# Side chains at the interface of a minibinder and an IrrE-like domain

The target was an IrrE N-terminal-like domain-containing protein.

Target sequence: MLFHPWRWLTDRHPRIDVVWQELPGRRAGYWDGGRIIVLDPRLTQAGRRSTLAHELVHVERGLIPIDPVLLAKEERCVDEIAARQLITIDMLVDALRWCQRGTGAQLADEVWTDQHALNVRLATLTAVERRAIEDALADTEWVA

Starting binder: RRYRHKFLLEPYDAEHFTDTIERDGDDYRFEYRDNRLYIYKNGRLIKVVDLEIEDDGDILVVYIDDDGNVKVEVEP

Backbone model:
């Protein structure tokens, strides 16, 4: 079963509305702390999926720190939680089997996230998870 | 795997949505409208798939093989 951030929104947070608005710089979206999540309409499908998941983790945690140090810390926590929701080990193994010569961008496309979510997922692999990936790939017949 | 490409499309509007993805130097465009998914490769329409989706729960998984054959699955 694939992770469904839009279903997550409607099932668990039906009072939150998504508003589409072009955002400055590289900002993809935000939760206003209340009833609004803003998403940039220029996002790709994978970008929308990743950004919505990230904002919903903020909603689930219910916290928007004012202090910049605490905010940065919260963002890192949210990044990891969202990346783990978006990318399972099975998805990662499947994508690695497919992307024998893939770039980071190709791998992110195969796991249906933006590059940031993929980078966070890879950077936060545990030793147990890394071993599981290695074992699964050792049994793989590579496509030429 | 028999399929060259696997695309995930998560509808944000069940009446009409469009997404574009570059894969292996090819530009793919997906447009959903009127209960049909239109699939373009490098500007050329390669498949029309009749399907109904629900706004808040369906994911479309599009498989395309090297011959251009298309399979679409709806994940509830």
């Amino acid at each position: 079963m694939l992770f469904h951030p839009w279903r997550w929104l409607t099932d668990r947070h039906p009072r939150i509305d998504v508003v589409w608005q072009e955002l400055p710089g590289r900002r993809a979206g935000y939760w206003d702390g209340g009833r609004i999540i803003v998403l940039d309409p220029r996002l790709t499908q994978a970008g929308r999926r990743s950004t919505l998941a990230h904002e919903l983790v903020h909603v689930e945690r219910g916290l928007i720190p004012i202090d910049p140090v605490l905010l940065a810390k919260e963002e890192r926590c949210v990044d990891e939680i969202a990346a783990r929701q978006l990318i399972t080990i099975d998805m990662l193994v499947d994508a690695l089997r497919w992307c024998q010569r893939g770039t980071g961008a190709q791998l992110a496309d195969e796991v249906w996230t933006d590059q940031h979510a993929l980078n966070v997922r890879l950077a936060t692999l545990t030793a147990v998870e890394r071993r599981a990936i290695e074992d699964a790939l050792a049994d793989t017949e590579w496509v030429a | 795997r028999r399929y060259r490409h696997k695309f995930l499309l998560e509808p944000y509007d069940a009446e009409h949505f469009t997404d574009t993805i570059e894969r292996d130097g090819d530009d793919y465009r997906f447009e959903y409208r009127d209960n049909r998914l239109y699939i373009y490769k490098n500007g050329r329409l390669i498949k029309v798939v009749d399907l109904e989706i629900e706004d808040d729960g369906d994911i479309l998984v599009v498989y395309i093989d090297d011959d251009g054959n298309v399979k679409v699955e709806v994940e509830p």

All structures and binding effects here were computed rather than measured, and they may be mistaken.

## The binder's first and last strands

The first mutant carried L8V. In the starting design, which served as the baseline, binder L8 lay in strand 1, resting its side chain on target W112 and making a backbone hydrogen bond to target Q45. In the model, the mutation appeared to leave the binder worse at binding.

No reliable bound arrangement emerged, so the baseline stayed. Valine branches at the beta carbon, right beside the backbone, whereas leucine branches one carbon farther out. That shape may have been less suited to reaching the tryptophan.

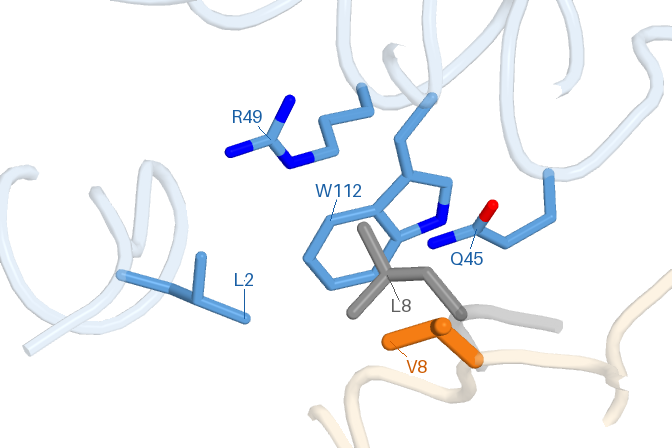
Binder mutation L8V, with the old side chain in gray, the new one in orange, and target L2, Q45, R49 and W112 in blue. These views use one predicted model apiece and draw its polar contacts as dashes; a bond that most other predictions lack is treated as absent in the text.

E75T changed a glutamate in binder strand 7 that only grazed target L2. When introduced, it had essentially no effect on predicted binding and was not kept.

T75 made no lasting contact, although binder E10 gained packing against target R49. The negative charge at position 75 apparently contributed little, and threonine, which is comfortable in strands, was an adequate substitute.

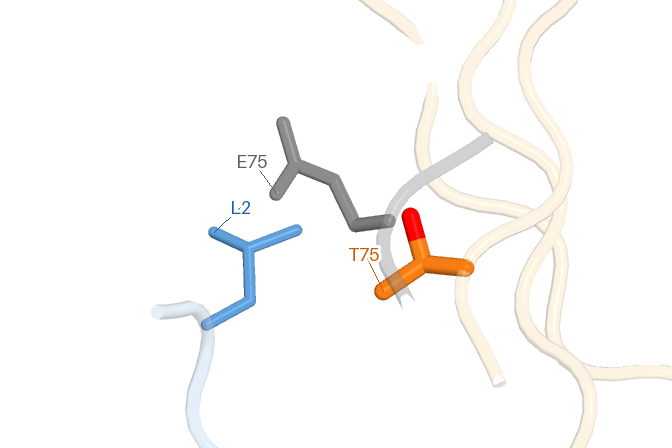
Binder mutation E75T beside target L2.

F7Y added a hydroxyl to a strand 1 ring that had marginal contact with target W112. On introducing it, we saw predicted binding hold steady, and the baseline was unchanged.

Y7 had no stable partner, and the binder shifted on the target. Binder E10 gained packing on target R49, while binder D19 lost its packing on target Q45 and binder R23 lost its salt bridges to target D109 and E110. Those bridges may therefore have been dispensable.

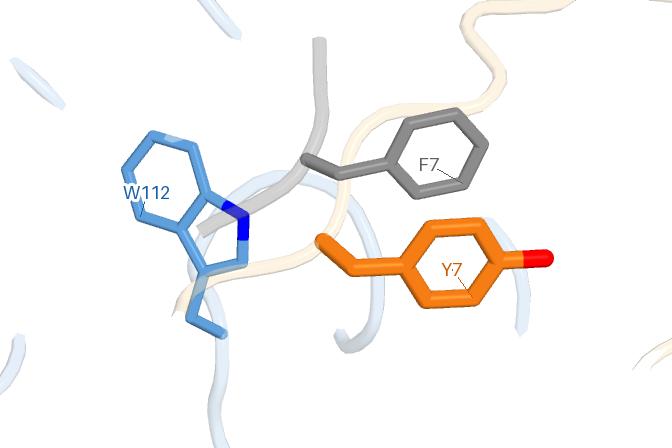
Binder mutation F7Y beside target W112.

L9D put a negative charge in place of a strand 1 leucine that only brushed target Q45. The modelled interface was likely as good as that of the baseline, which was retained.

D9 did not engage the target, though its binder neighbour E10 gained packing on Q45. Side chains alternate between the two faces of a strand, which may explain why positions 7 and 9 met so little of the target while position 8 lay against it.

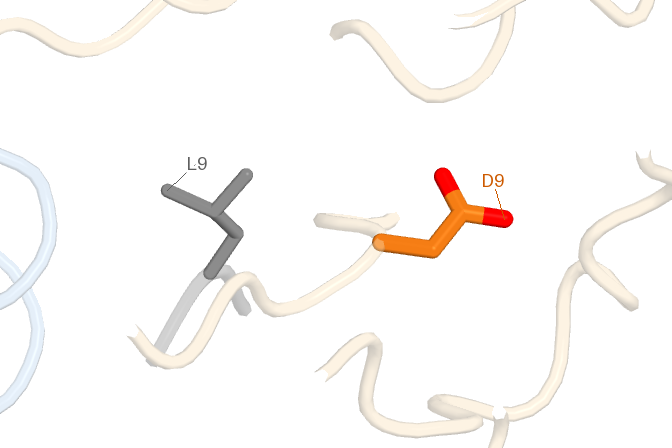
Binder mutation L9D, with the old binder superposed on the new pose and no target residue near enough to show.

L8F placed an aromatic ring where the binder's leucine had touched target W112 and bonded through its backbone to target Q45. This mutant was predicted to stick about as well as the baseline and was not carried forward.

F8 preserved both interactions and also reached target L2, while binder Y12 lost contact with target W6. The site seemed to have room for a larger hydrophobic group. Like leucine, phenylalanine has no branch at the beta carbon.

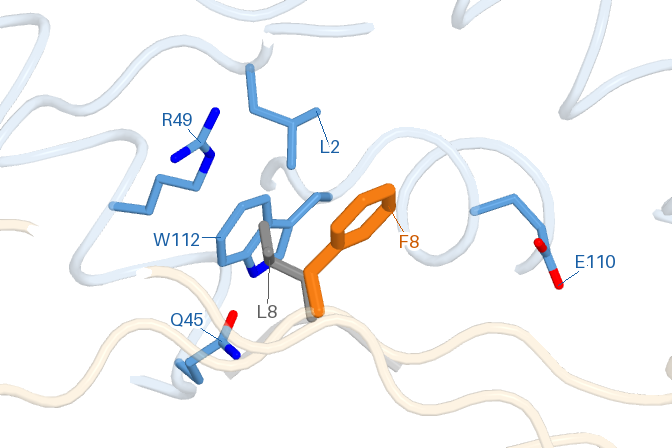
Binder mutation L8F among target L2, Q45, R49, E110 and W112.

## Strand 1 and its flanking loops

R1N altered the binder's first residue, a loop arginine lying against target W98. The predicted result of taking on this mutation was no real change in binding, so R1 stayed.

The shorter asparagine made no persistent contact. Arginine often lies well against a tryptophan ring, but at a chain end, where motion is common, the pairing may have been worth little.

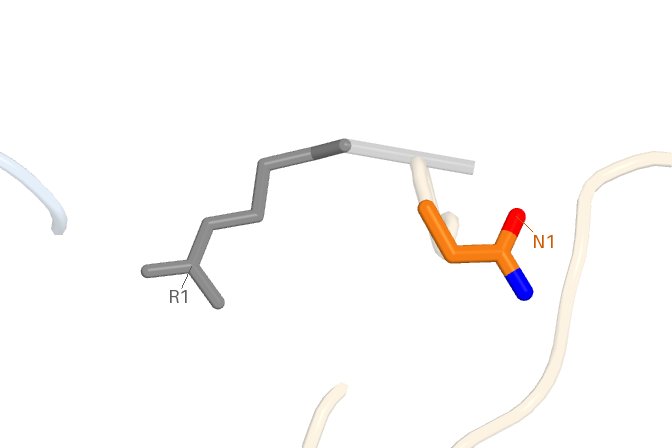
Binder mutation R1N, with the old binder overlaid on the new pose and no target residue within drawing range.

L8I swapped the binder leucine that met target W112 and Q45 for its isomer. In the model, this appeared to weaken binding, and the mutant was set aside.

The binder could not be placed on the target with confidence. Since isoleucine matches leucine in size and is similarly hydrophobic, shape was the likely cause. Both beta-branched residues tried here, valine and isoleucine, fared worse, while phenylalanine was tolerated.

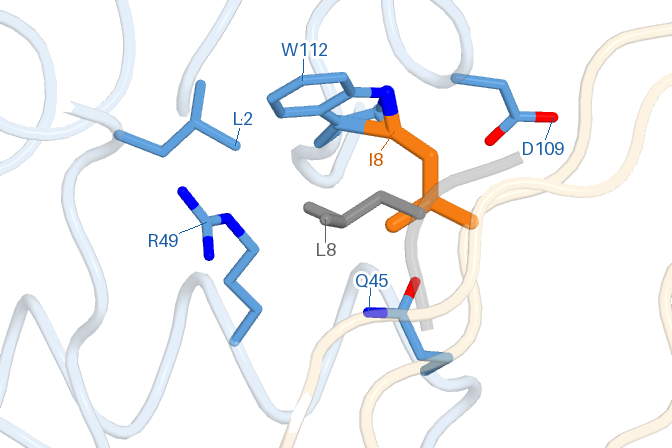
Binder mutation L8I among target L2, Q45, R49, D109 and W112.

L9S put a small polar residue at the strand 1 position where leucine skimmed target Q45. Once introduced, it left predicted binding about the same, and the baseline stood.

S9 had no steady contact. Binder E10 again gained packing on target Q45, and binder R23 lost its salt bridge to target E110. Together with L9D, this suggested that hydrophobic bulk was unnecessary at position 9.

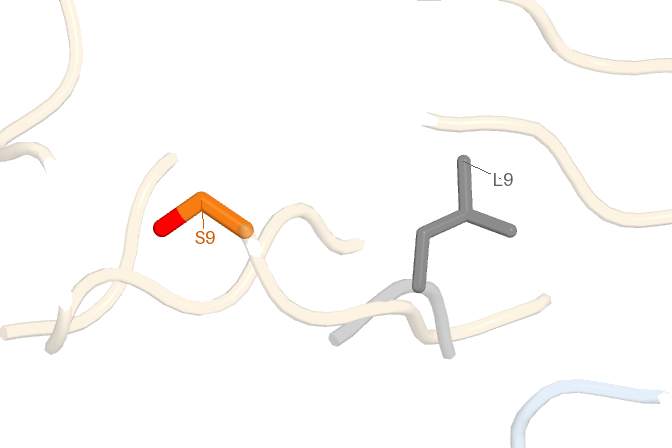
Binder mutation L9S, with the old binder aligned to the new pose and no target residue close enough to appear.

Y12D replaced a binder loop tyrosine that rested against target W6 and R48. When we introduced it, computed binding stayed level, and the mutation was not adopted.

D12 formed no stable contact, even though its charge might have suited R48, and binder D19 lost its packing on target Q45. The tyrosine's contacts apparently added little. A residue can sit in an interface without carrying much of the load.

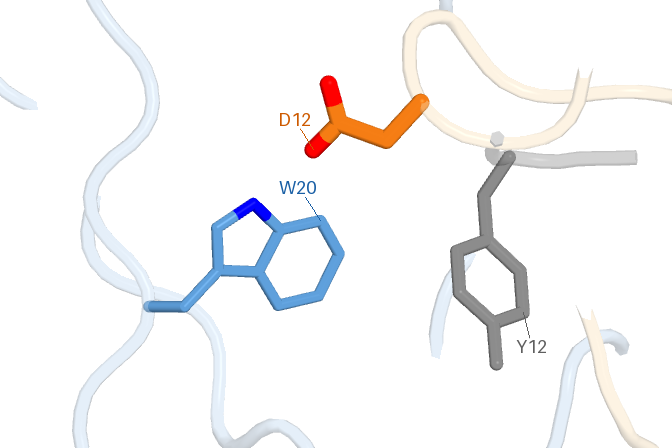
Binder mutation Y12D near target W20, with the old binder superposed on the new pose.

## Around target L2 and the Q45 to R49 helix

V61Y enlarged a valine in binder strand 6 that had no regular contact with the target. The modelled interface was likely better than the baseline's, and this mutant became the new baseline.

Y61 reached target L2. Binder L8 now also packed against L2, although it lost its backbone hydrogen bond to target Q45, and binder E10 gained packing on target R49. The larger ring probably spanned a gap that valine could not, completing a small hydrophobic cluster around the target's leucine.

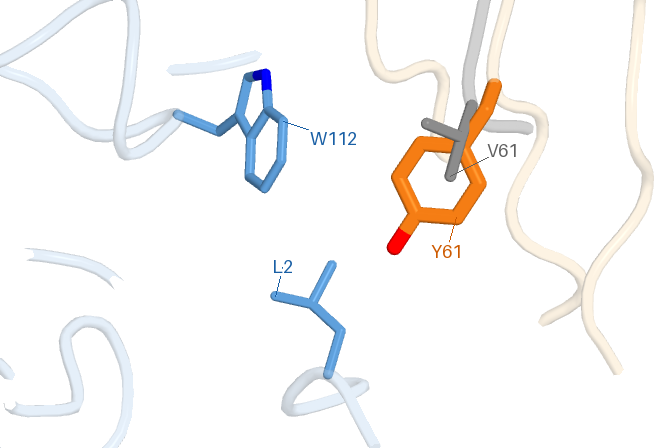
Binder mutation V61Y beside target L2 and W112.

D19T changed an aspartate in binder strand 2 that leaned on target Q45 and formed a salt bridge with target R48. The binder bearing it was predicted to stick far worse than the baseline, so D19 was retained.

The model found no convincing placement for this mutant. Threonine can form hydrogen bonds but offers no negative charge to an arginine, so loss of the salt bridge was a plausible cause, though the change in shape could also have mattered.

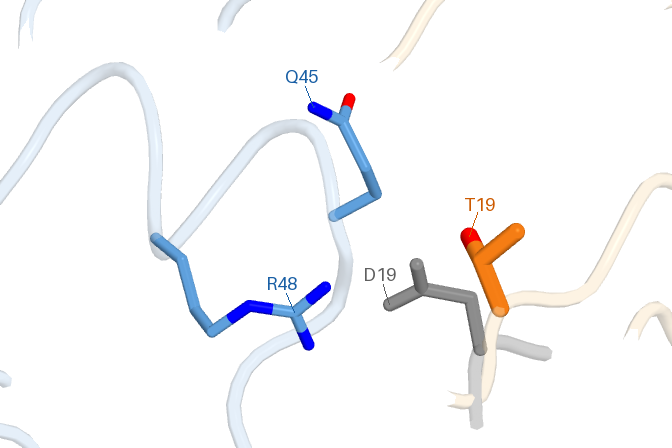
Binder mutation D19T near target Q45 and R48, with the mutant laid over the earlier design's pose.

E10Q turned a strand 1 carboxylate into an amide. Binder E10 had touched target P5, W6 and R49, with a hydrogen bond to Q45 and a salt bridge to R49. Were the binder to take on this mutation, the expected result would be a large loss of binding, and it was dropped.

No trustworthy complex emerged. Glutamine is almost the same size and shape as glutamate, which pointed to charge as the missing feature. With D19T, this suggested that the target's adjacent arginines, R48 and R49, each needed an acidic partner.

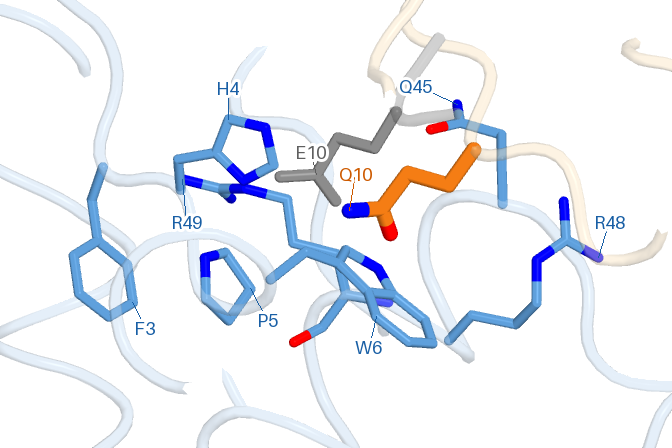
Binder mutation E10Q with target residues including P5, W6, Q45, R48 and R49.

## The target's W112 patch and the binder's last strand

K6R exchanged one positive side chain for another in binder strand 1, where lysine had lain against target W112. In the model, it appeared to make the binder far better at binding, and it joined V61Y in the baseline.

R6 kept the W112 contact, added packing on target W98, and formed salt bridges with target D94 and E110. A backbone hydrogen bond from binder P76 to target R7 was lost. Arginine's flat guanidinium group can lie against aromatic rings while donating hydrogen bonds in several directions, which probably suited this patch of two acids and two tryptophans better than lysine's single amino group.

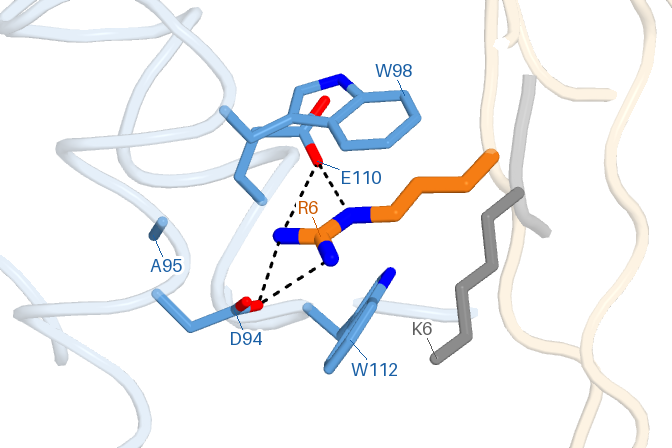
Binder mutation K6R among target D94, A95, W98, E110 and W112.

E75G removed the side chain of the strand 7 glutamate, which in this baseline made only glancing contact with target M1 and L2. When introduced, it impaired predicted binding and was discarded.

G75 had no steady partner, and the contacts did not explain the decline. Because threonine had been tolerated here in the starting design, lost charge seemed an unlikely cause. Glycine's flexibility may instead have loosened the strand.

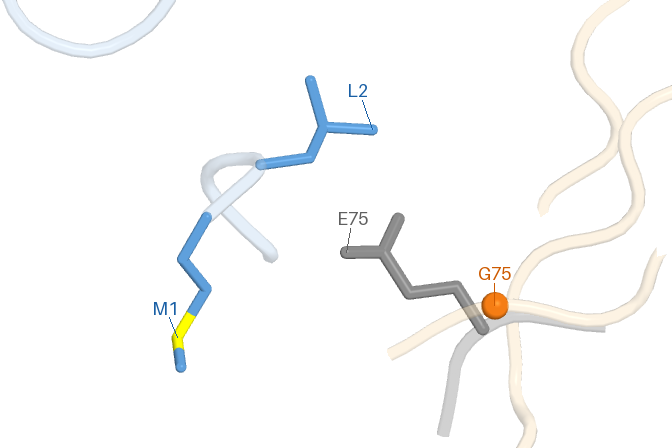
Binder mutation E75G beside target M1 and L2.

R6M put a long, uncharged side chain in place of the binder arginine that bridged target D94 and E110 and touched W98 and W112. On introducing it, we saw much looser predicted binding, and R6 stayed.

M6 held on to W112 alone. Binder I59 lost its contact with target L2, and binder Y61 lost one that it had by then made with W112, while the bond from binder P76 to target R7 returned. Lysine and methionine both touched W112, so arginine's advantage probably came from also engaging the acids and W98.

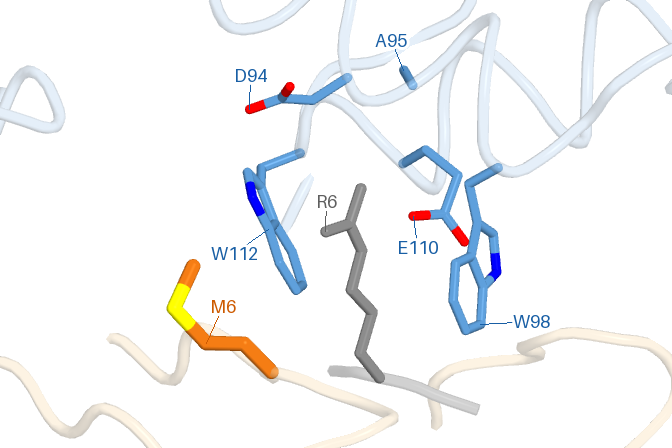
Binder mutation R6M among target D94, A95, W98, E110 and W112.

## The target's N-terminal loop and the interface margins

I59Q made a hydrophobic position in binder strand 6 polar. The isoleucine had packed against target L2 and H4. The computed interface was likely better than the baseline's, and I59Q was carried forward with V61Y and K6R.

Q59 preserved both contacts and added a hydrogen bond to the backbone of target F3. Elsewhere, binder L8 gained packing on target R49, and binder E10 lost it on target W6. Loops often leave backbone groups available, and glutamine seemed able to satisfy one with its amide while still packing through its methylene groups.

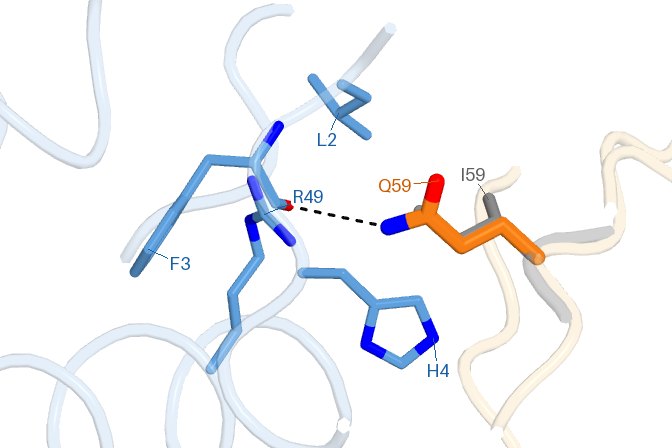
Binder mutation I59Q among target L2, F3, H4 and R49.

L51V shortened a binder loop residue that had no consistent contact with the target. The mutant was predicted to stick about as well as the baseline and was not kept.

V51 likewise stayed out of the interface. Binder E10 lost a hydrogen bond and packing to target Q45, and binder D56 lost a backbone hydrogen bond to target R7, apparently at little cost.

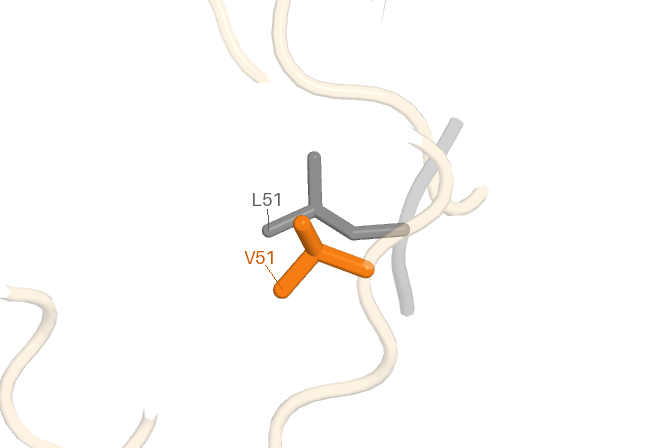
Binder mutation L51V, with no target residue near enough to show.

L9T placed threonine at the strand 1 position where leucine made slight contact with target Q45. Had the binder taken it on, the predicted result would have been a large loss of binding, so the baseline remained.

T9 made no stable contact itself. However, binder E10 lost its backbone hydrogen bond to target Q45 and its packing on R49, and binder G57 lost its backbone hydrogen bond to target R7. Aspartate and serine had been tolerated here, so polarity alone was an unlikely explanation. Threonine's beta branch may have disturbed the placement of E10, although those earlier mutants were made on a different baseline.

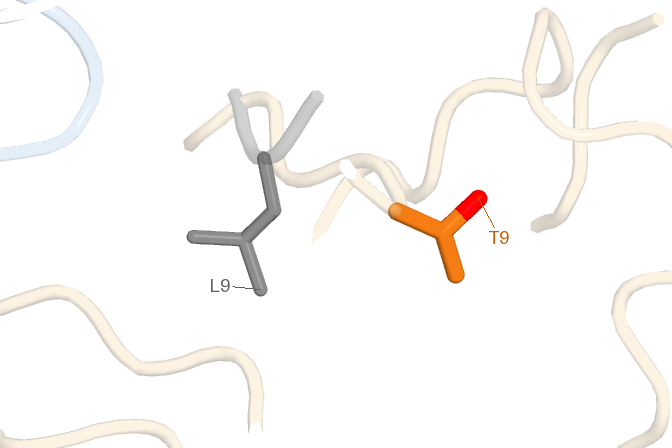
Binder mutation L9T, with the old binder overlaid on the new pose and no target residue within drawing range.

## The whole interface

The best design combined K6R, I59Q and V61Y. It was predicted to bind far better than the starting design, and its interface was modelled with confidence.

Final binder: RRYRHRFLLEPYDAEHFTDTIERDGDDYRFEYRDNRLYIYKNGRLIKVVDLEIEDDGDQLYVYIDDDGNVKVEVEP

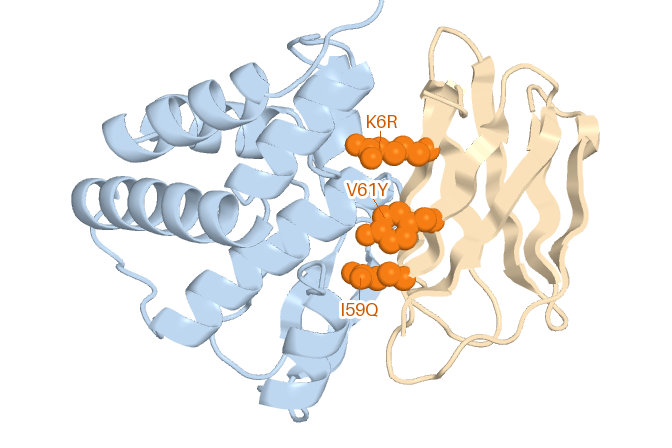
The final complex, with the target in pale blue, the binder in pale orange, and side chains that differ from the start as orange spheres.

The predictions favored three charged anchors on the binder: arginine at position 6 for target D94, E110, W98 and W112, glutamate at 10 for target R49, and aspartate at 19 for target R48. Position 8 suited leucine or phenylalanine against target L2 and W112. Tyrosine at 61 extended this hydrophobic contact, first meeting L2 and resting on W112 in the final design, while glutamine at 59 combined packing with a hydrogen bond to the backbone of target F3. Binder R1 and Y12 touched the target but could each be replaced in the starting design at little predicted cost.

The predictions argued against neutralizing any of the three anchors, settling for lysine at position 6, or placing beta-branched residues at 8. They also disfavored threonine at 9 and glycine at 75, even though those binder positions scarcely met the target.